Substitutions in an antibody Fv directed at prophage pi1 protein 38

The target was prophage pi1 protein 38 from Lactobacillaceae, or possibly one domain of it. Its binding site comprised several helical segments, a connecting loop and the C-terminal tail.

Target sequence: MALITPQELRDELNIDDDNNELATLTSLISGATAMIKASIQMKITDDEILAVDAELYNRLIKTLATSMYYDRELSNGYSTGVRIMLTNLRSEIVGATDE

Starting design: VH: EVQLVESGGGLVQPGGSLRLSCAASGFTSKPRLMNWVRQAPGKGLEWVGQIRKGVDIVTTHYAESVKGRFTISRDDSKNSLYLQMNSLKTEDTAVYYCARNKAGEPGGFAYWGQGTTVTVSS VL: DIVMTQTPLSLSVTPGQPASISCKSSQSLVDFIGNNALNWVLQKPGQSPQRLIYEASNRASGVPDRFSGSGSGTDFTLKISRVEAEDVGVYYCMQTFDDYTFGQGTKLEIK

Residues were numbered sequentially along each chain, not by an antibody scheme. Initially, the heavy chain met target M42, E48 and the stretch from E92 to E99, while the light chain reached target Q41, K43 and R90 and a hydrophobic patch around Y78 and L86. All structures and changes in binding were computed, and none was checked by experiment.

Design 1. Heavy-chain I57G + G107L altered positions in CDR-H2 and CDR-H3 that had made no lasting contact with the target. This variant was expected to bind far more tightly than the starting design, and it was carried forward. Heavy-chain L107 packed against target M42 and V94, while heavy-chain G57 remained unengaged. Burial of that nonpolar surface plausibly helped, although the substitutions were not tested separately.

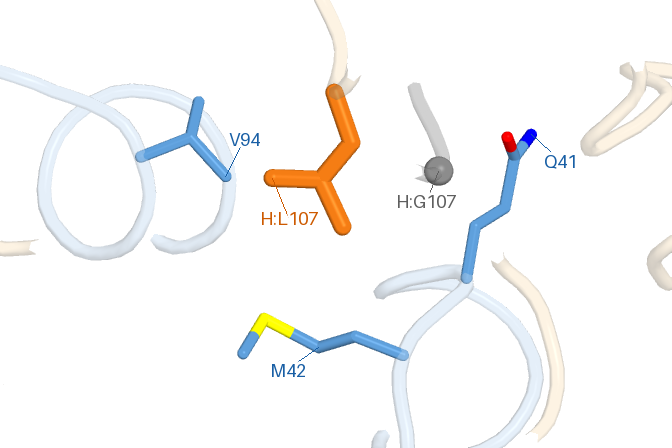
Heavy-chain G107L beside target Q41, M42 and V94, with the old side chain gray, the new one orange and target residues blue. The close-ups each come from a single predicted structure, whose polar contacts are dashed; the text goes by what most predictions agree on, which may be fewer bonds.

Design 2. Heavy-chain G57I + light-chain F97A replaced the unengaged glycine and a CDR-L3 phenylalanine whose backbone had hydrogen-bonded to that of target K43. The predicted outlook for binding was positive, and this became the best design so far. The restored isoleucine rested on target A51, while the alanine only grazed target Q41 through K43. The added hydrophobic contact may have outweighed the lost bond.

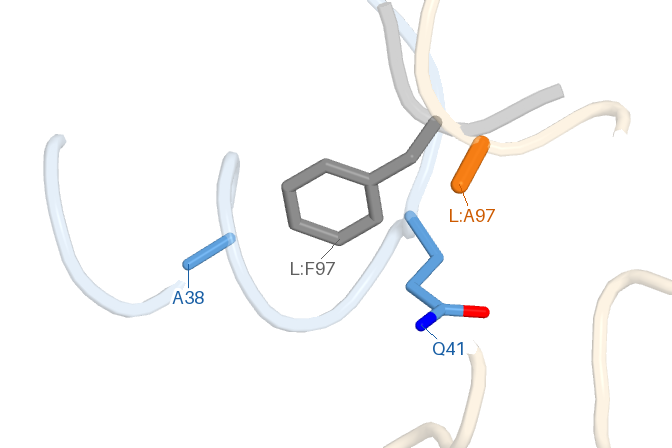
Light-chain F97A with target A38 and Q41.

Design 3. Heavy-chain L33S + light-chain L29S removed two leucines. The first, in CDR-H1, had packed against target M42 and V94, and the second, in CDR-L1, had hydrogen-bonded through its backbone to target Q41. The binder's predicted hold was far weaker, and design 2 stood. No reliable pose emerged, so contacts could not explain the result, though serine offers little to a nonpolar surface.

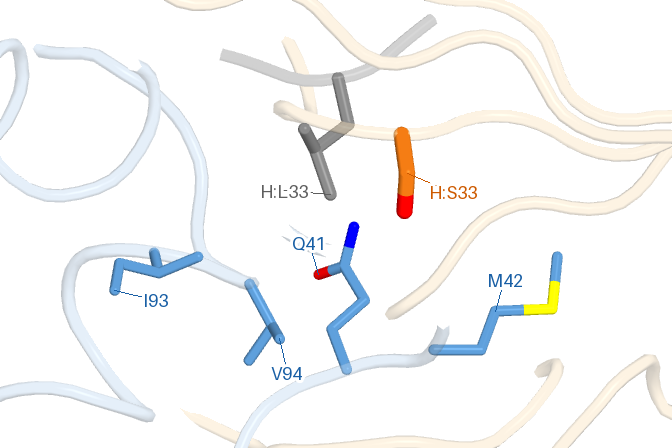
Heavy-chain L33S with target Q41, M42, I93 and V94.

Design 4. Heavy-chain L33Y + light-chain L29Y + light-chain T96N changed the same leucines and a CDR-L3 threonine that had brushed target Q41 and M42. Computed affinity fell sharply, and the variant was dropped. Heavy-chain Y33 met target I93 instead of M42 and V94, light-chain Y29 lost its hold, and light-chain N96 stayed marginal. Contacts with target E48 and A51 also disappeared, suggesting that the larger residues unsettled their surroundings.

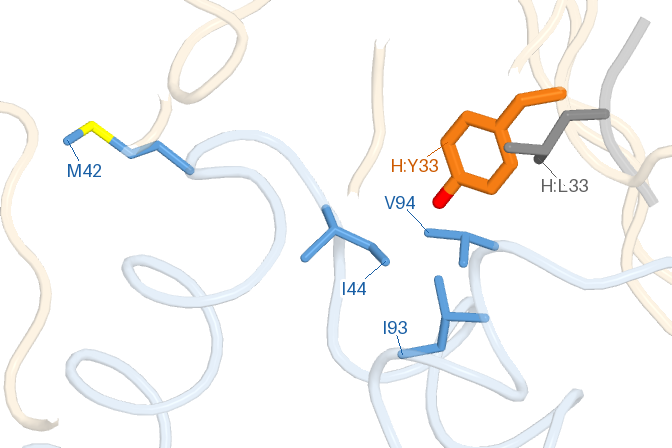
Heavy-chain L33Y with target M42, I44, I93 and V94.

Design 5. Heavy-chain L33V + light-chain E55D shortened the leucine on target M42 and V94 and a CDR-L2 glutamate that now only skimmed target R90. The complex was predicted to be looser than with design 2, which was retained. The aspartate hydrogen-bonded to target Q41, but the valine kept only target V94, perhaps being too short to span both partners.

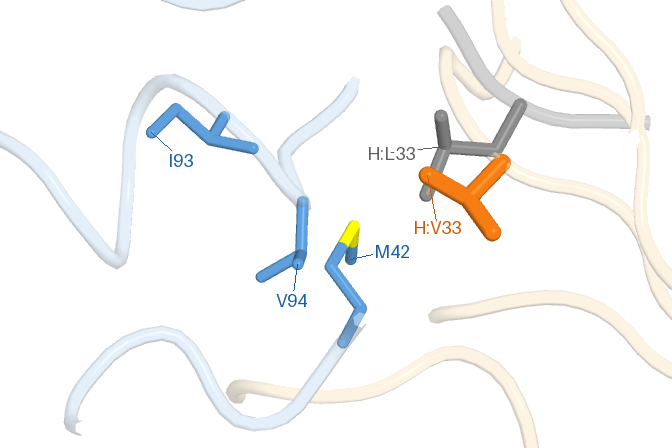
Heavy-chain L33V with target M42, I93 and V94.

Design 6. Heavy-chain R32D + light-chain S28L + light-chain F32M altered the first CDR of each chain. The arginine had engaged target V52, E92, I93 and G95, the serine nothing consistently, and the phenylalanine target S39, Y78, R83 and L86. The result was a far looser predicted binder than design 2 and was not kept. The methionine still occupied the hydrophobic patch, but the aspartate scarcely reached the target. A short, negative side chain probably suited the acidic tail poorly.

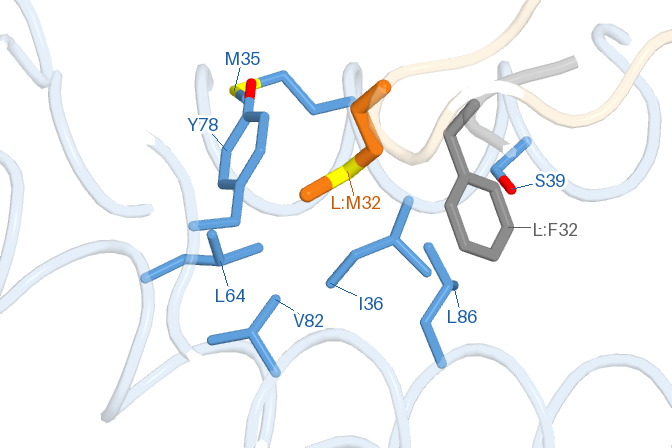
Light-chain F32M with target M35, L64, Y78 and L86.

Design 7. Heavy-chain N101Y + heavy-chain A103S + light-chain L29T replaced CDR-H3 residues that had bonded to the target V94 backbone and touched G95, respectively, and the leucine bonded to target Q41. The variant was expected to bind more weakly than design 2 and was set aside. The tyrosine lay against target V94 without the hydrogen bond, the other new residues made little or no contact, and salt bridges to target K43 and R90 vanished. These polar losses may explain the decline.

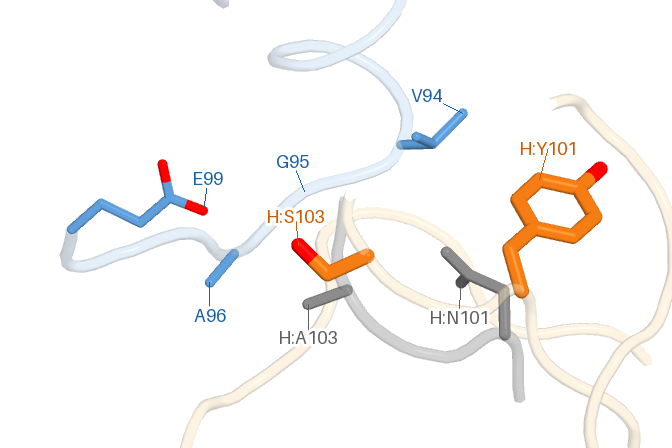
Heavy-chain N101Y + A103S with target V94, G95, A96 and E99.

Design 8. Heavy-chain L33V + heavy-chain I57W + light-chain T96V changed the leucine on target M42 and V94, the isoleucine on target A51 and the threonine near target Q41. The predicted outlook was strongly negative, leaving design 2 in place. The tryptophan covered target A51 and V52, and light-chain V96 met target Q41. That packing apparently could not offset losses that included the heavy-chain position 33 contact with target M42 and a backbone bond to target A51.

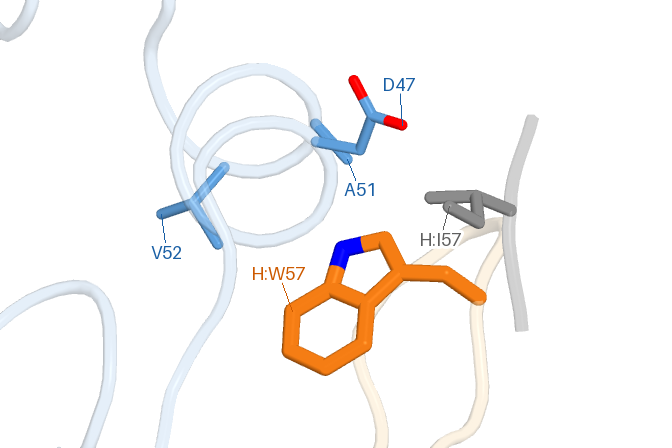
Heavy-chain I57W with target D47, A51 and V52.

Design 9. Heavy-chain I57F + light-chain F32P replaced the isoleucine on target A51 and the phenylalanine in the hydrophobic patch. The modelled hold was weaker than that of design 2, and neither substitution was kept. Heavy-chain F57 spread over target D47, E48 and A51. The proline touched target A38, S39 and Y78 but missed R83 and L86, probably leaving the patch underfilled.

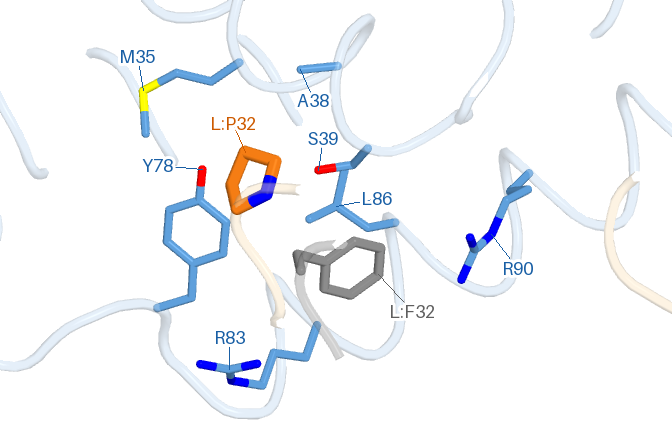
Light-chain F32P with target A38, S39, Y78, R83 and L86.

Design 10. Heavy-chain T59K + light-chain L29S + light-chain A97Y altered a CDR-H2 threonine hydrogen-bonded to target E48, the leucine bonded to target Q41 and the lightly engaged alanine. Predicted affinity went down, so design 2 remained the best design so far. The tyrosine gained target A38 and M42, but the serine disengaged and the lysine touched target E48 without forming a salt bridge. Lost hydrogen bonding may have cost more than the packing returned.

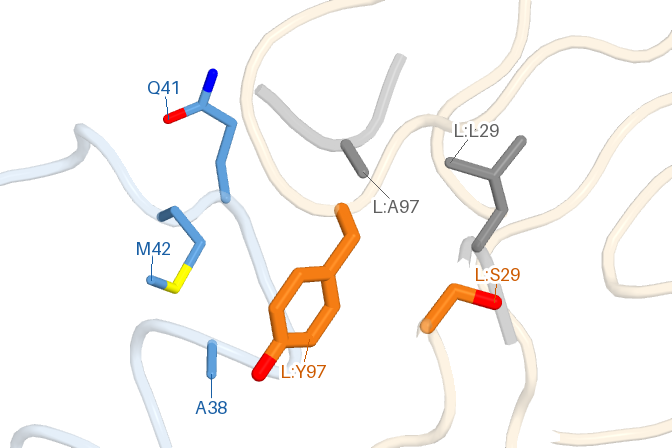
Light-chain A97Y + L29S with target A38, Q41 and M42.

Design 11. Heavy-chain L33F + G54I enlarged the leucine on target M42 and V94 and a CDR-H2 glycine that had grazed target A51. The complex was predicted to be about as tight as with design 2, which stayed in place. The phenylalanine packed against target Q41 and V94, and the isoleucine against target E48. Heavy-chain R32 and R52 gave up some packing, so gains and losses may have cancelled.

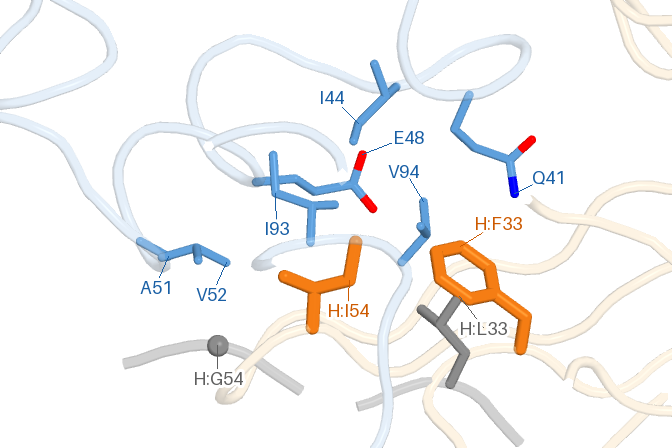
Heavy-chain L33F + G54I with target Q41, E48, A51 and V94.

Design 12. Heavy-chain L33F + G54I + L107G repeated that pair and also removed the CDR-H3 leucine lying on target M42 and V94. The result was a tighter predicted binder than design 2 and became the best design so far. The pose shifted, heavy-chain G107 paired its backbone with that of target V94, and heavy-chain S29 and K30 bonded to target T97 and D98. Only heavy-chain L107G distinguished this variant from design 11. Since leucine had accompanied the gain in design 1, glycine's benefit probably depended on its neighbours, perhaps by making room for heavy-chain F33.

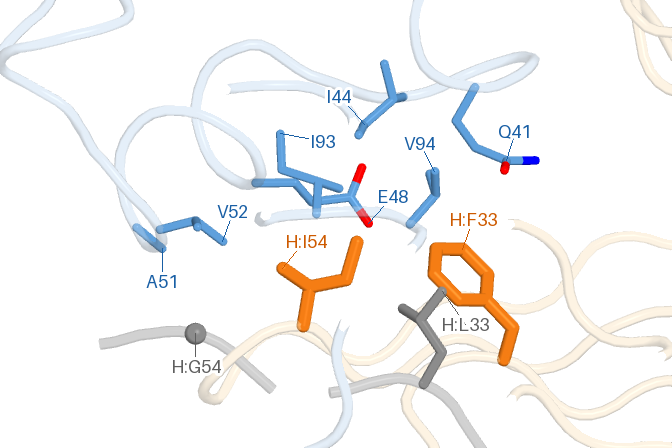
Heavy-chain L33F + G54I with target Q41, E48, I93 and V94.

Design 13. Heavy-chain R32N + heavy-chain I54G + light-chain F32I shrank the arginine now salt-bridged to target D98, the isoleucine on target E48 and the phenylalanine on target M35, L64, Y78, V82 and L86. The variant was expected to bind far more weakly than design 12 and was dropped. The asparagine kept only a bond to the target E92 backbone, the glycine made little contact, and light-chain I32 missed target L64 and V82. Reduced reach at any of these sites could have contributed.

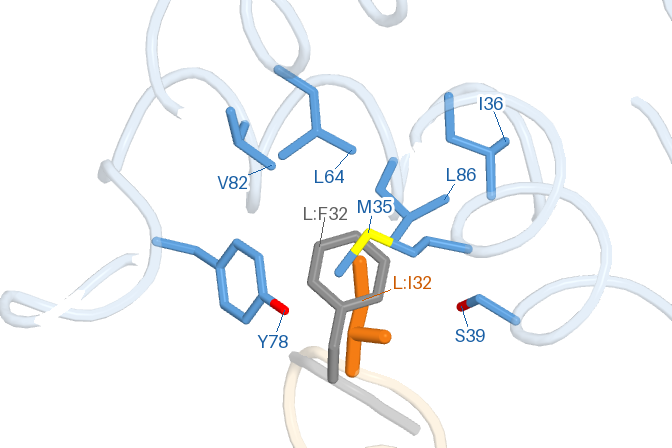
Light-chain F32I with target M35, L64, Y78, V82 and L86.

Design 14. Heavy-chain P106V + light-chain Y100V replaced a CDR-H3 proline on target V94 and a CDR-L3 tyrosine that had hydrogen-bonded to target Q41 and covered M42. The computed outlook was negative, and design 12 stood. In a shifted pose, heavy-chain V106 met target R90 and V94, but light-chain V100 had no stable partner and bonds to target T97 and D98 broke. Losing either the tyrosine's reach or the proline's rigidity may have been responsible.

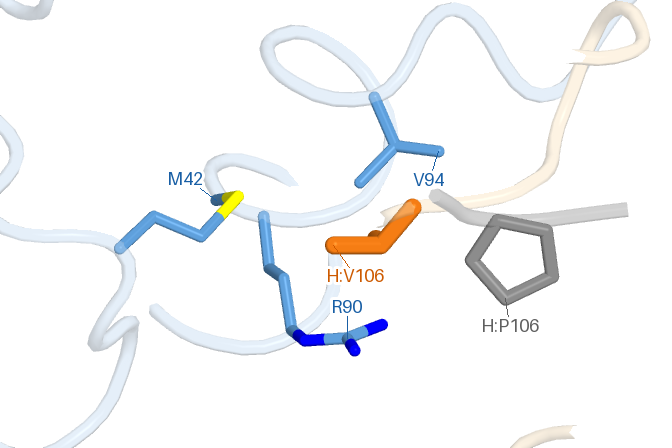
Heavy-chain P106V with target M42, R90 and V94, the old binder superimposed on the new pose.

Design 15. Heavy-chain Q50T + light-chain D31K + light-chain D98M changed two marginal residues near target M42 and, at light-chain position 31, an aspartate hydrogen-bonded to target S39 and salt-bridged to R90. The predicted hold was weaker than that of design 12, which was retained. The threonine and methionine stayed marginal, and the lysine merely rested on target S39. Reversing the charge beside target R90 was a plausible cause.

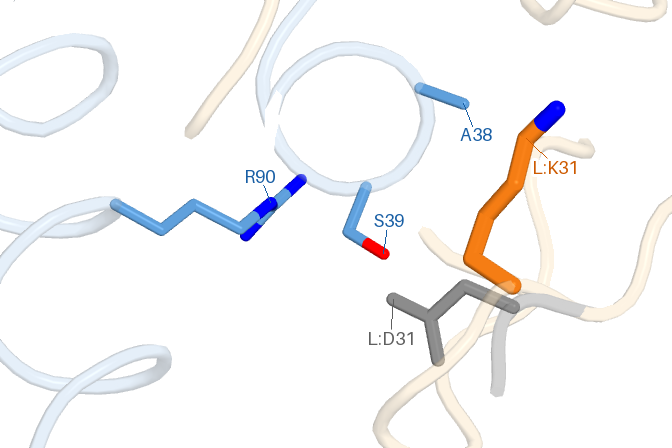
Light-chain D31K with target A38, S39 and R90.

Design 16. Heavy-chain A103L + heavy-chain G107L + light-chain D31Y enlarged an alanine skimming the target's tail, the glycine bonded to target V94 and the aspartate paired with target R90. Modelled affinity dropped steeply from that of design 12, and the variant was discarded. The pose moved, with heavy-chain L107 on target M42 and heavy-chain L103 only brushing the tail. The tyrosine hydrogen-bonded to target R90, which probably could not compensate for the lost salt bridge and the lost backbone bonds to target V94 and D98.

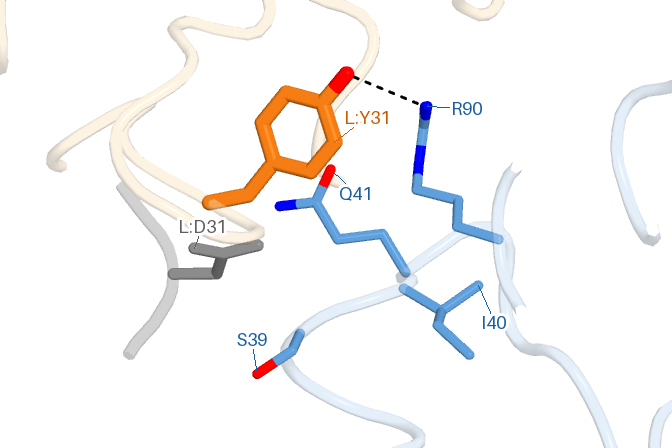
Light-chain D31Y with target S39, I40, Q41 and R90.

Design 17. Heavy-chain R52Y + I54G replaced a CDR-H2 arginine, which had lain against target Q41 and bonded to the M42 backbone, and the isoleucine on target E48. The result was a far looser predicted binder than design 12 and was not kept. Neither new residue engaged appreciably, the pose shifted, and bonds to target T97 and D98 were lost. This suggested that CDR-H2 helped orient the whole binder.

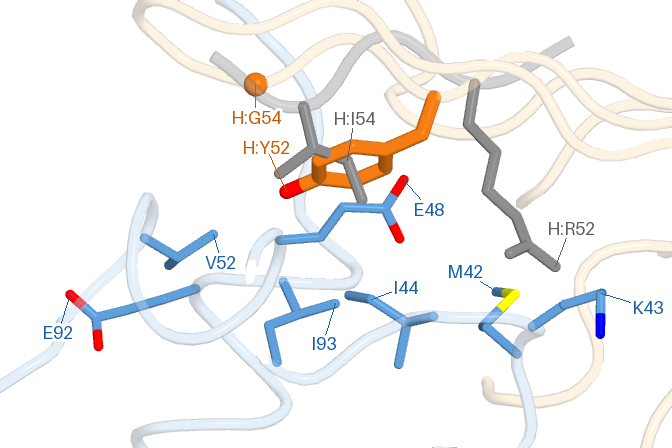
Heavy-chain R52Y + I54G with target M42, E48, V52 and I93.

Design 12 was the best overall and was predicted to bind far more tightly than the start, with a confidently modelled interface. Its net substitutions were heavy-chain L33F + heavy-chain G54I + light-chain F97A.

Final design: VH: EVQLVESGGGLVQPGGSLRLSCAASGFTSKPRFMNWVRQAPGKGLEWVGQIRKIVDIVTTHYAESVKGRFTISRDDSKNSLYLQMNSLKTEDTAVYYCARNKAGEPGGFAYWGQGTTVTVSS VL: DIVMTQTPLSLSVTPGQPASISCKSSQSLVDFIGNNALNWVLQKPGQSPQRLIYEASNRASGVPDRFSGSGSGTDFTLKISRVEAEDVGVYYCMQTADDYTFGQGTKLEIK

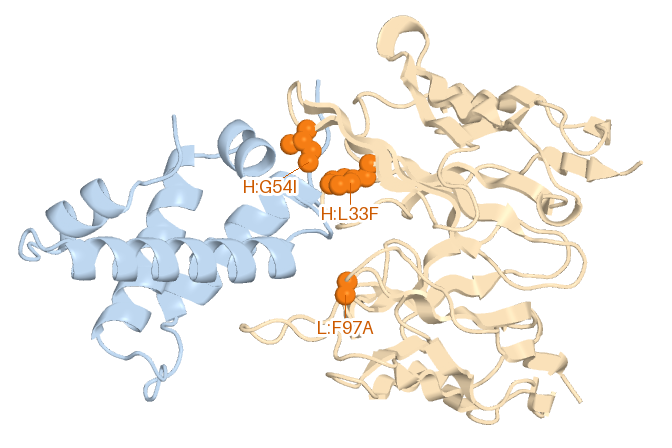
The final complex, with the target pale blue, the binder pale orange and side chains differing from the start as orange spheres.

Although most substitutions were tested in groups, the predictions favored a recognizable arrangement. In the light chain, aromatic F32 filled the hydrophobic patch, acidic D31 and D99 faced target R90 and K43, and Y100 reached target Q41 and M42. In the heavy chain, long, basic R32 and R52 bonded to the target's backbone, while nonpolar I54, V55 and I57 lay along the helix bearing target E48. Heavy-chain position 33 favored leucine or phenylalanine against target V94, the latter faring best with heavy-chain I54 and G107, when CDR-H1 and CDR-H3, including heavy-chain N101, hydrogen-bonded along the tail. The predictions disfavored combinations with a small or hydroxyl-bearing residue at heavy-chain position 33, a nonaromatic residue at light-chain position 32, or the loss of heavy-chain R32, heavy-chain R52 or light-chain D31, as well as bulk added at the expense of polar contacts.